# Minibinder variants against a soluble lytic murein transglycosylase

The target is a soluble lytic murein transglycosylase from an unclassified Spirochaetota bacterium, and the sequence may cover only one domain.

Target sequence: MIEDMYNVLARINEIKGRFGLNKVASTPEVKAATQSFSDMVDNSSILLKKELNIDPDKPLSKGDIDKIVEYYASRNNVPASLVKSIIKAESDYNPEAISPKGAMGLMQLMPETVMSLGIENPFDPEQNIKGGIIFFKDLLNSYKGDYKLALAAYNSGKGNVDKYGGVPDFKETKDYVRKVIDYYVSDEGKIKK

Starting minibinder: MKSVKTAKKILEKMEKHGLDPEVIEEALELMIEFAKVYTGDEEAAKEIKELLEDFKKRQKAAQ

Folding the sequences together gives this model.
């Protein structure tokens, strides 16, 4: 129990540092600014769908999902083909996917990750993709651009990768890394051809 | 309030998909701790704790 709470606190503190959610001051003006920023983020989501020519009255197609991926991957300097490969490996493009361990949505975000990213609906494709790309980018930065380590950490957790000093000797994690890379190489081959 | 809305959505989906009660309880406990420790939102933590207790009660009644 205490060990579990300590692990949660350690993870929360790591995420706080990445998203600038550190406590600074709780003045009324800081709170008002935070509220206004949240409203701007909501309006930004509406504007993005208009910019991407996505029909709000229809379920998102795979093409619509790909447009959203391309937008956020570009802004985070992550290859869009890699993110699409993660999505295929994690959920097979099912935005309603949920795993036996509670991973949710297109990029299979765990509940604590959803909370730390400020995601209100992890089954909303845009929210899930935006958060998942940010999370993966942070992992990629932590491993100095090593995609295999970042993918391993995405699947098994940063703690496991750090403890093992590399891709853990877990069949699931090794299979995941191989699968995503295979999808990525295959997709790049199609584009080049 | 975003935390409570998120927790309700997650709980609904986890129950619909038949996840093990222990997995659902752990997820809710982590969300309670996040609300208490990270955001300091005691009201949200209390509301999410009520979701957890209601879930436990429904599980016990189903046995």
């Amino acid at each position: 129990m205490i060990e579990d709470m300590y692990n949660v606190l350690a993870r929360i503190n790591e995420i706080k540092g990445r998203f600038g959610l550190n406590k600074v001051a709780s003045t009324p003006e800081v709170k008002a600014a935070t509220q206004s920023f949240s409203d701007m983020v909501d309006n930004s989501s509406i504007l993005l769908k208009k910019e991407l020519n996505i029909d709000p009255d229809k379920p998102l197609s795979k093409g619509d999902i790909d447009k959203i991926v391309e937008y956020y991957a570009s802004r985070n300097n992550v290859p869009a083909s890699l993110v699409k490969s993660i999505i295929k490996a994690e959920s097979d493009y099912n935005p309603e996917a949920i795993s036996p361990k509670g991973a949710m949505g297109l990029m299979q975000l765990m509940p604590e990750t959803v909370m730390s990213l400020g995601i209100e609906n992890p089954f909303d494709p845009e929210q899930n993709i935006k958060g998942g790309i940010i999370f993966f980018k942070d992992l990629l930065n932590s491993y100095k651009g090593d995609y295999k380590l970042a993918l391993a950490a995405y699947n098994s957790g940063k703690g496991n990768v750090d403890k093992y000093g590399g891709v853990p000797d877990f069949k699931e994690t090794k299979d995941y890394v191989r699968k995503v890379i295979d999808y990525y190489v295959s997709d790049e081959g199609k584009i080049k051809k | 309030m975003k935390s409570v809305k998120t927790a309700k959505k997650i709980l609904e989906k986890m129950e619909k998909h038949g996840l093990d009660p222990e997995v659902i309880e752990e997820a809710l406990e982590l969300m309670i701790e996040f609300a208490k420790v990270y955001t300091g939102d005691e009201e949200a933590a209390k509301e999410i704790k009520e979701l957890l207790e209601d879930f436990k009660k429904r599980q016990k009644a189903a046995q």

All structures and binding outcomes here come from a model, and none has been measured.

## Beside the target's N121 and K101

The first variant is K9I, in the binder's first helix, where K9 rests against the target's N121. Its predicted binding is far stronger than that of the starting design, and K9I is carried forward.

I9 keeps N121 and also reaches the target's E120. A compact, branched side chain probably covers this patch better than a flexible lysine, even though the target residues are polar. The gain comes despite the binder's K2 losing a hydrogen bond to the target's S38, and its I10 parting from the target's P111.

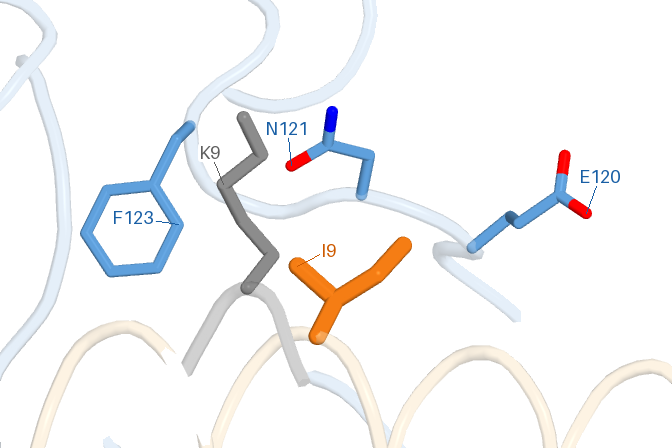
K9I beside the target's E120, N121 and F123, with the old side chain gray, the new one orange and target residues blue. Dashes in these pictures mark polar contacts in a single prediction; some don't hold up in repeat predictions, and the text doesn't count them.

V23W changes a valine in the binder's second helix that touches the target's K101. Should the binder carry it, affinity is predicted to fall sharply, so the K9I design stays.

W23 still touches only K101, while the binder's S3 loses the target's M115. The large ring finds no new partner and may disturb how the binder sits, though the contacts do little to explain so large a loss.

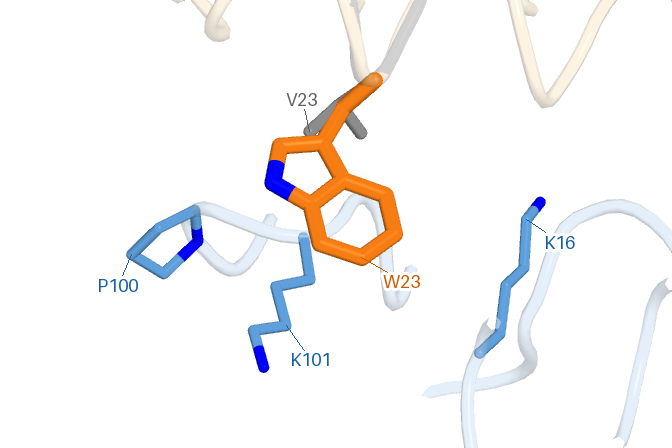
V23W with the target's K16, P100 and K101, the old binder laid onto the new pose.

## The binder's N-terminus and the target's 111–121 stretch

K2E+A27N+F34W changes the binder's N-terminal loop and second helix. K2 lies against the target's E120 and hydrogen-bonds to the backbone of G118, A27 meets the target's P111, and F34 covers its M115 and S116. In silico, affinity declines steeply relative to the best design so far, and the variant is dropped.

N27 adds a hydrogen bond to the target's K101 backbone, and W34 extends to its L21. The binder's I10 regains P111, while M14 loses the target's G102. E2 gives up the G118 bond and brings a negative charge close to E120. That repulsion is a plausible cost, but it cannot be separated from the added bulk at 27 and 34.

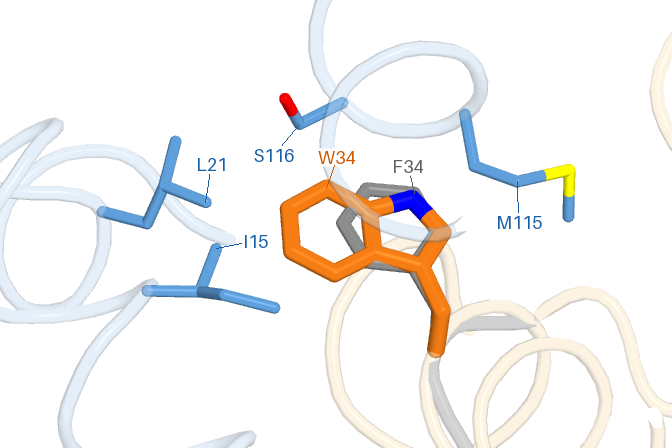
F34W with the target's I15, L21, M115 and S116, the old binder laid onto the new pose.

K2E+I9V combines the same charge reversal with a shorter version of I9, which spans the target's E120 and N121. Modelled binding is much weaker than that of the best design so far, and neither mutation is kept.

E2 makes no lasting contact, V9 retains only N121, and the binder's S3 leaves the target's M115. Both mutated positions thus let go of E120. K2E is common to this variant and the previous one, which makes it suspect, but valine's shorter reach may matter too.

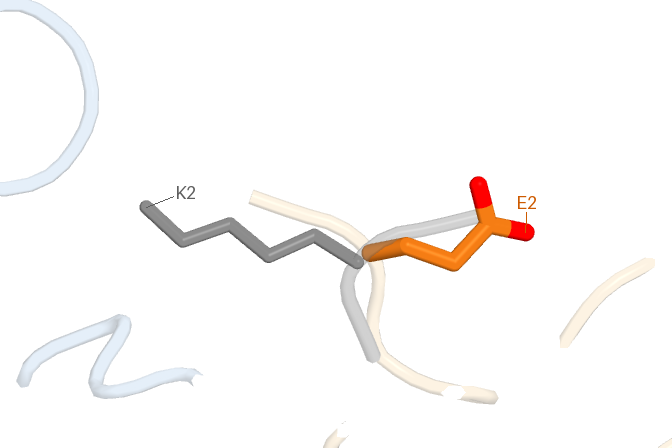
K2E, with the old binder laid onto the new pose and no target residue near enough to draw.

T6I+H17Y alters the first helix. The binder's T6 touches the target's M115 and E120 and hydrogen-bonds to the backbone of I119 and E120, while H17 leans on the target's I98. With these mutations, affinity is expected to drop steeply, and the K9I design stands.

The model cannot place this variant reliably, so its contacts are unknown. Isoleucine has no hydroxyl to bond with the target's backbone, a likely cause, although the larger ring at 17 could contribute.

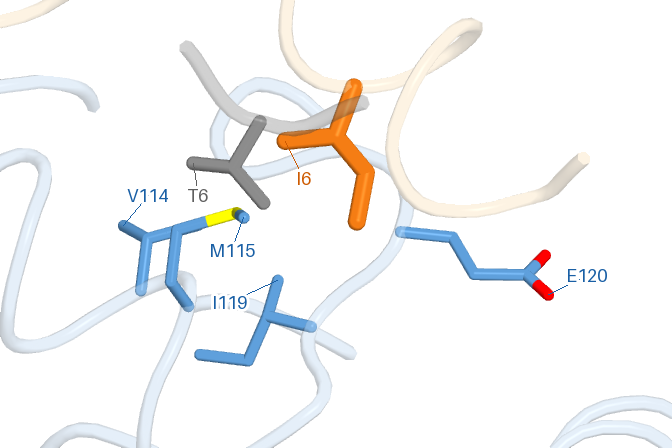
T6I with the target's V114, M115, I119 and E120.

V23I+A27M+F34E changes the second-helix residues facing the target's K101, P111 and M115–S116, respectively. Computed affinity falls far below that of the best design so far, and the variant is set aside.

I23 keeps K101, M27 adds the target's M110, and E34 adds its K16. The binder's I10 and M31 gain P111, and H17 bonds to the backbone of the target's I98, which L19 no longer touches. More contacts evidently need not mean better predicted binding. A carboxylate against the nonpolar M115 may be costly to strip of water, or methionine may crowd position 27.

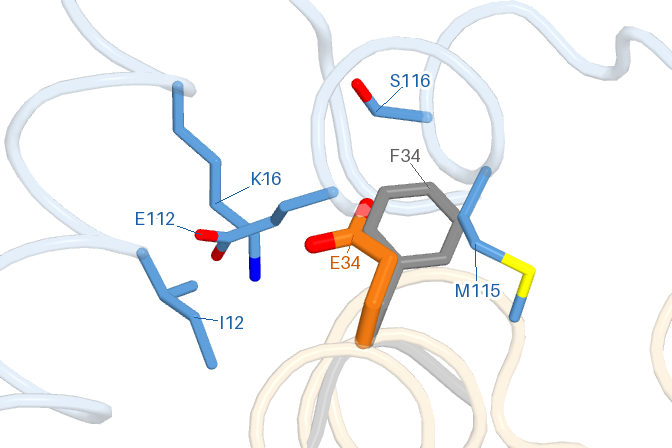
F34E with the target's I12, K16, E112, M115 and S116, the old binder laid onto the new pose.

K2R+T39A replaces the binder's K2, next to the target's G118 and E120, and T39, which only grazes the target's K16. Its predicted binding is on par with that of the best design so far, which is retained.

R2 preserves the charge and the lysine's contacts and adds a hydrogen bond to the target's S38, while A39 has no persistent partner. Both positions seem peripheral, although opposing effects could be cancelling.

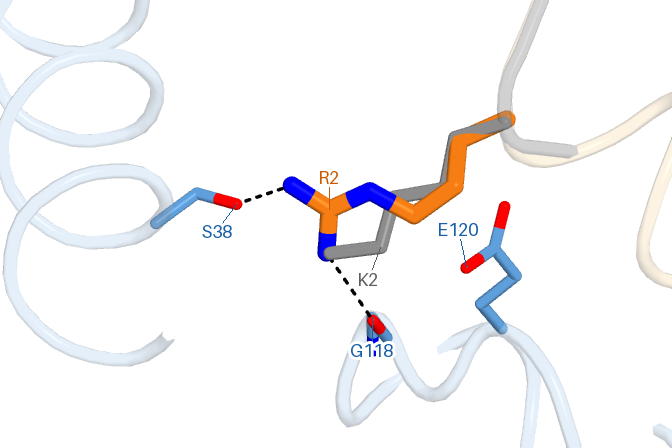
K2R with the target's S38, G118 and E120, the old binder laid onto the new pose.

## Across the target's E96, S116 and E120

T6V+I9E+K13R runs along the first helix. The binder's T6 bonds to the target's I119 and E120 backbone, I9 covers E120 and N121, and K13 forms a salt bridge with the target's E96 while touching F123. Should the binder carry all three, its predicted affinity falls heavily, so none is adopted.

No dependable bound arrangement emerges. Valine resembles threonine in shape but lacks the hydroxyl, and E9 would place an acid beside E120. Either seems a likelier cause than the charge-preserving K13R.

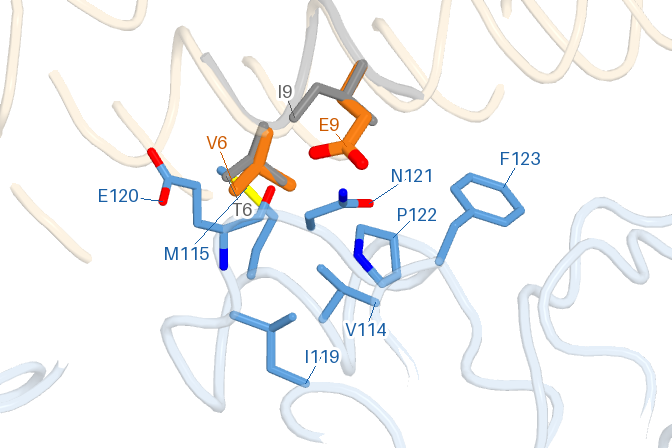
T6V and I9E with the target's V114, M115 and I119 through F123, the variant laid onto the earlier design's pose.

K13R+F34H changes the binder's partner for the target's E96 and F123, together with the ring lying over its M115 and S116. In silico, affinity improves over the best design so far, and both mutations join K9I.

The binder shifts on the target. R13 maintains the salt bridge and the F123 contact, while H34 keeps its neighbours and gains a hydrogen bond to S116. Histidine may suit this half-polar site because it offers a flat ring and a bonding nitrogen without tryptophan's bulk or glutamate's charge. Neither mutation is tested alone, so they share the credit, but arginine at 13 is evidently tolerated.

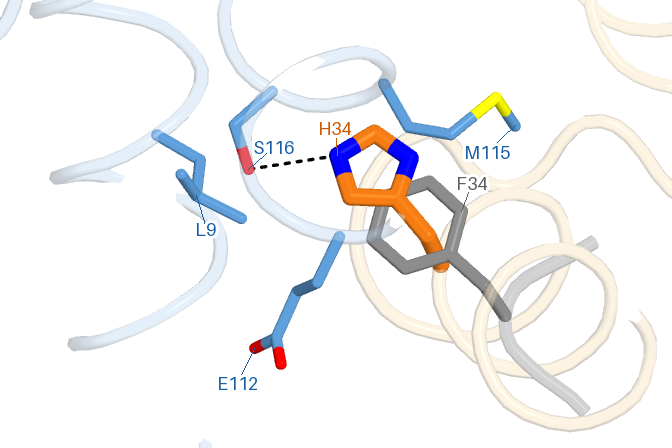
F34H with the target's L9, E112, M115 and S116.

K5R+I10D comes next. In the current pose, the binder's K5 forms a salt bridge with the target's E120, and I10 nestles against its M104 and P122. This variant's modelled binding is far weaker than that of the best design so far, and it is discarded.

Its position on the target is too uncertain to read contacts from. Arginine could in principle keep the salt bridge, so the likelier problem is a charged aspartate in a nonpolar site.

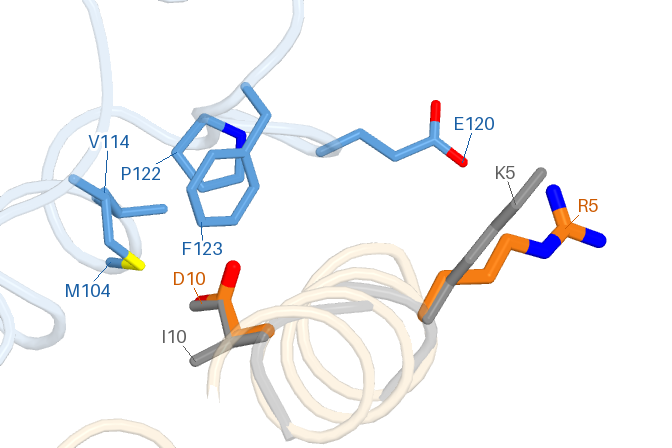
I10D and K5R with the target's M104, V114, E120, P122 and F123, the variant laid onto the earlier design's pose.

S3A+R13L+V23I changes the binder's contacts with the target's M115, its E96 and F123, and its K101, respectively. With this set, affinity is predicted to fall a long way, and the best design so far is unchanged.

The model settles on no trustworthy complex. Leucine cannot pair with E96, which suggests that the positive charge at 13 matters. However, V23I also appeared in an earlier unfavorable variant and cannot be cleared.

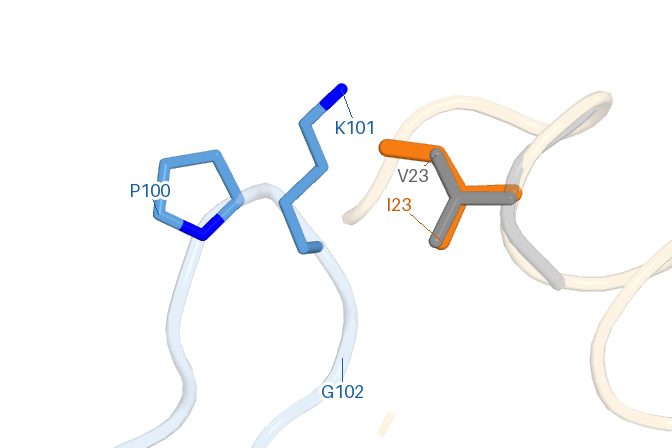
V23I with the target's P100, K101 and G102, the variant laid onto the earlier design's pose.

## The target's 98–104 loop and the interface rim

S3P+M14Y+A27S replaces the binder's S3, against the target's M115, M14, against its G102, and A27, against its P111. Computed affinity improves over the best design so far, and all three mutations are carried forward.

The pose shifts again. Y14 spreads across the target's I98, G102 and M104 and hydrogen-bonds to the G102 backbone. P3 and S27 keep their predecessors' partners, and the binder's M1 reaches the target's G118. Tyrosine offers the most visible explanation, with a ring for the nonpolar side chains and a hydroxyl for the backbone. Proline may also steady the start of the helix, and the effects are not separated.

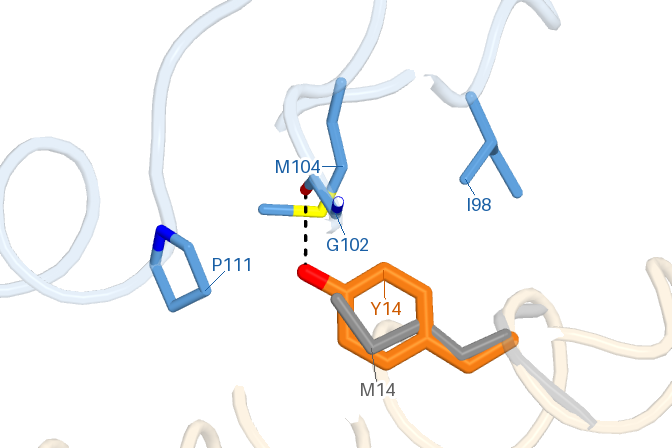
M14Y with the target's I98, G102, M104 and P111, the old binder laid onto the new pose.

I9L+L19Y changes the binder's I9, over the target's E120 and N121, and L19, which meets the target's P100 from the loop between the helices. Predicted binding is much weaker than that of the best design so far, so both original residues stay.

Y19 touches the target's I98, S99 and P100 and bonds to the I98 backbone. But L9 trades E120 for F123, and the binder's K5 loses its salt bridge to E120. As with I9V, replacing isoleucine coincides with a looser hold on E120, suggesting that its shape matters. The tyrosine could also be pushing the binder out of place.

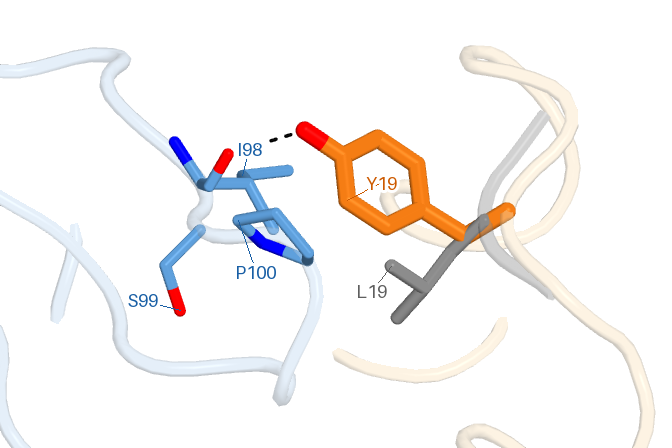
L19Y with the target's I98, S99 and P100, the old binder laid onto the new pose.

M31S+Y38M alters the second helix, where the binder's M31 covers the target's P111 and M115, and Y38 touches the target's L9. Should the binder carry this pair, its affinity is expected to fall, though less severely than in the earlier losses. The pair is not kept.

S31 only brushes M115, and M38 meets the target's K16 instead of L9. The binder moves, and its M1 leaves G118. Lost nonpolar coverage is a reasonable explanation, whichever mutation contributes more.

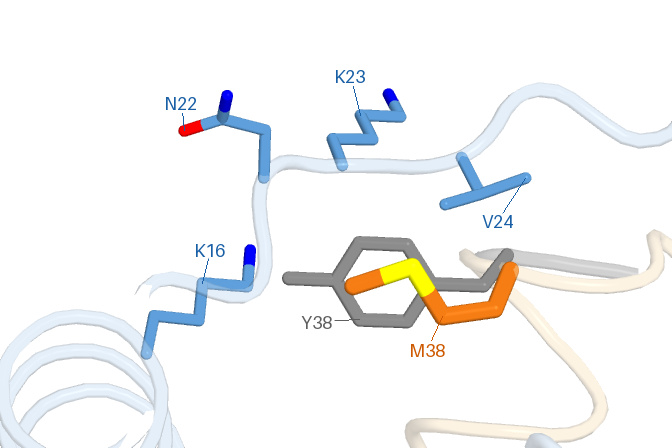
Y38M with the target's K16, N22, K23 and V24, the old binder laid onto the new pose.

K2R is tried alone, on a design whose K2 no longer has a consistent target partner. In silico, its affinity is level with that of the best design so far, and the lysine remains.

R2 only skims the target's D39 and E120, the pose shifts, and the binder's M1 loses G118. As with K2R+T39A, lysine and arginine appear interchangeable here.

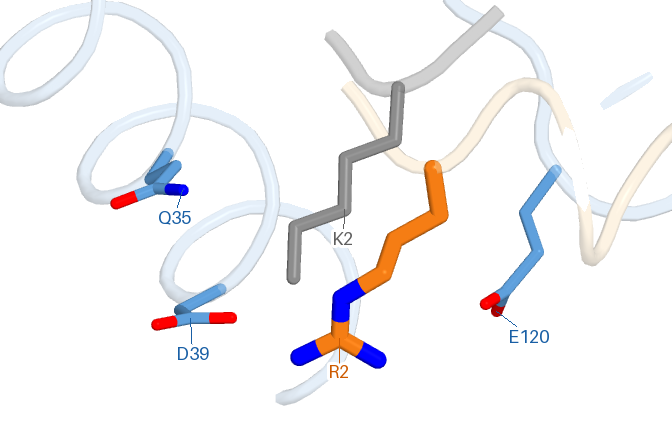
K2R with the target's Q35, D39 and E120.

## The resulting complex

The best design overall carries S3P+K9I+K13R+M14Y+A27S+F34H. Its interface is modelled with confidence, and its predicted binding is far stronger than the starting design's.

Final minibinder: MKPVKTAKIILERYEKHGLDPEVIEESLELMIEHAKVYTGDEEAAKEIKELLEDFKKRQKAAQ

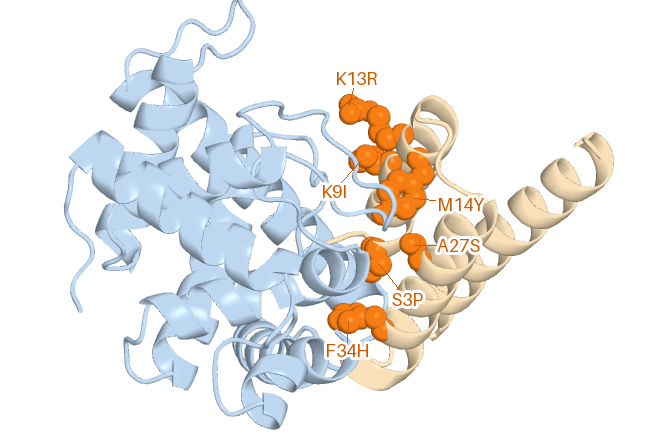
The final complex, with the target pale blue, the binder pale orange and side chains that differ from the start shown as orange spheres.

## What this target wants

The predictions favor a first helix that holds the target's E120 from several sides, with lysine at binder position 5 for a salt bridge, threonine at 6 for backbone hydrogen bonds and isoleucine at 9. K9I is the only gain traced to a single mutation. Further along, they favor a nonpolar residue at 10 for the target's M104 and P122, a positive charge at 13 for its E96, and tyrosine at 14 for its I98, G102 and M104.

On the second helix, the favored designs have valine at 23, alanine or serine at 27, methionine at 31 over the target's P111 and M115, histidine at 34 beside its S116, and tyrosine at 38.

The predictions disfavor tryptophan at 23. From combined mutations, and so less certainly, they also argue against acids at binder positions 2, 9, 10 and 34, losing the hydroxyl at 6 or the charge at 13, enlarging 19, 27 or 34, and shrinking 31. Extra contacts around the rim bring no predicted benefit on their own, so the hold on the target's E96, M104, M115 and E120 deserves priority.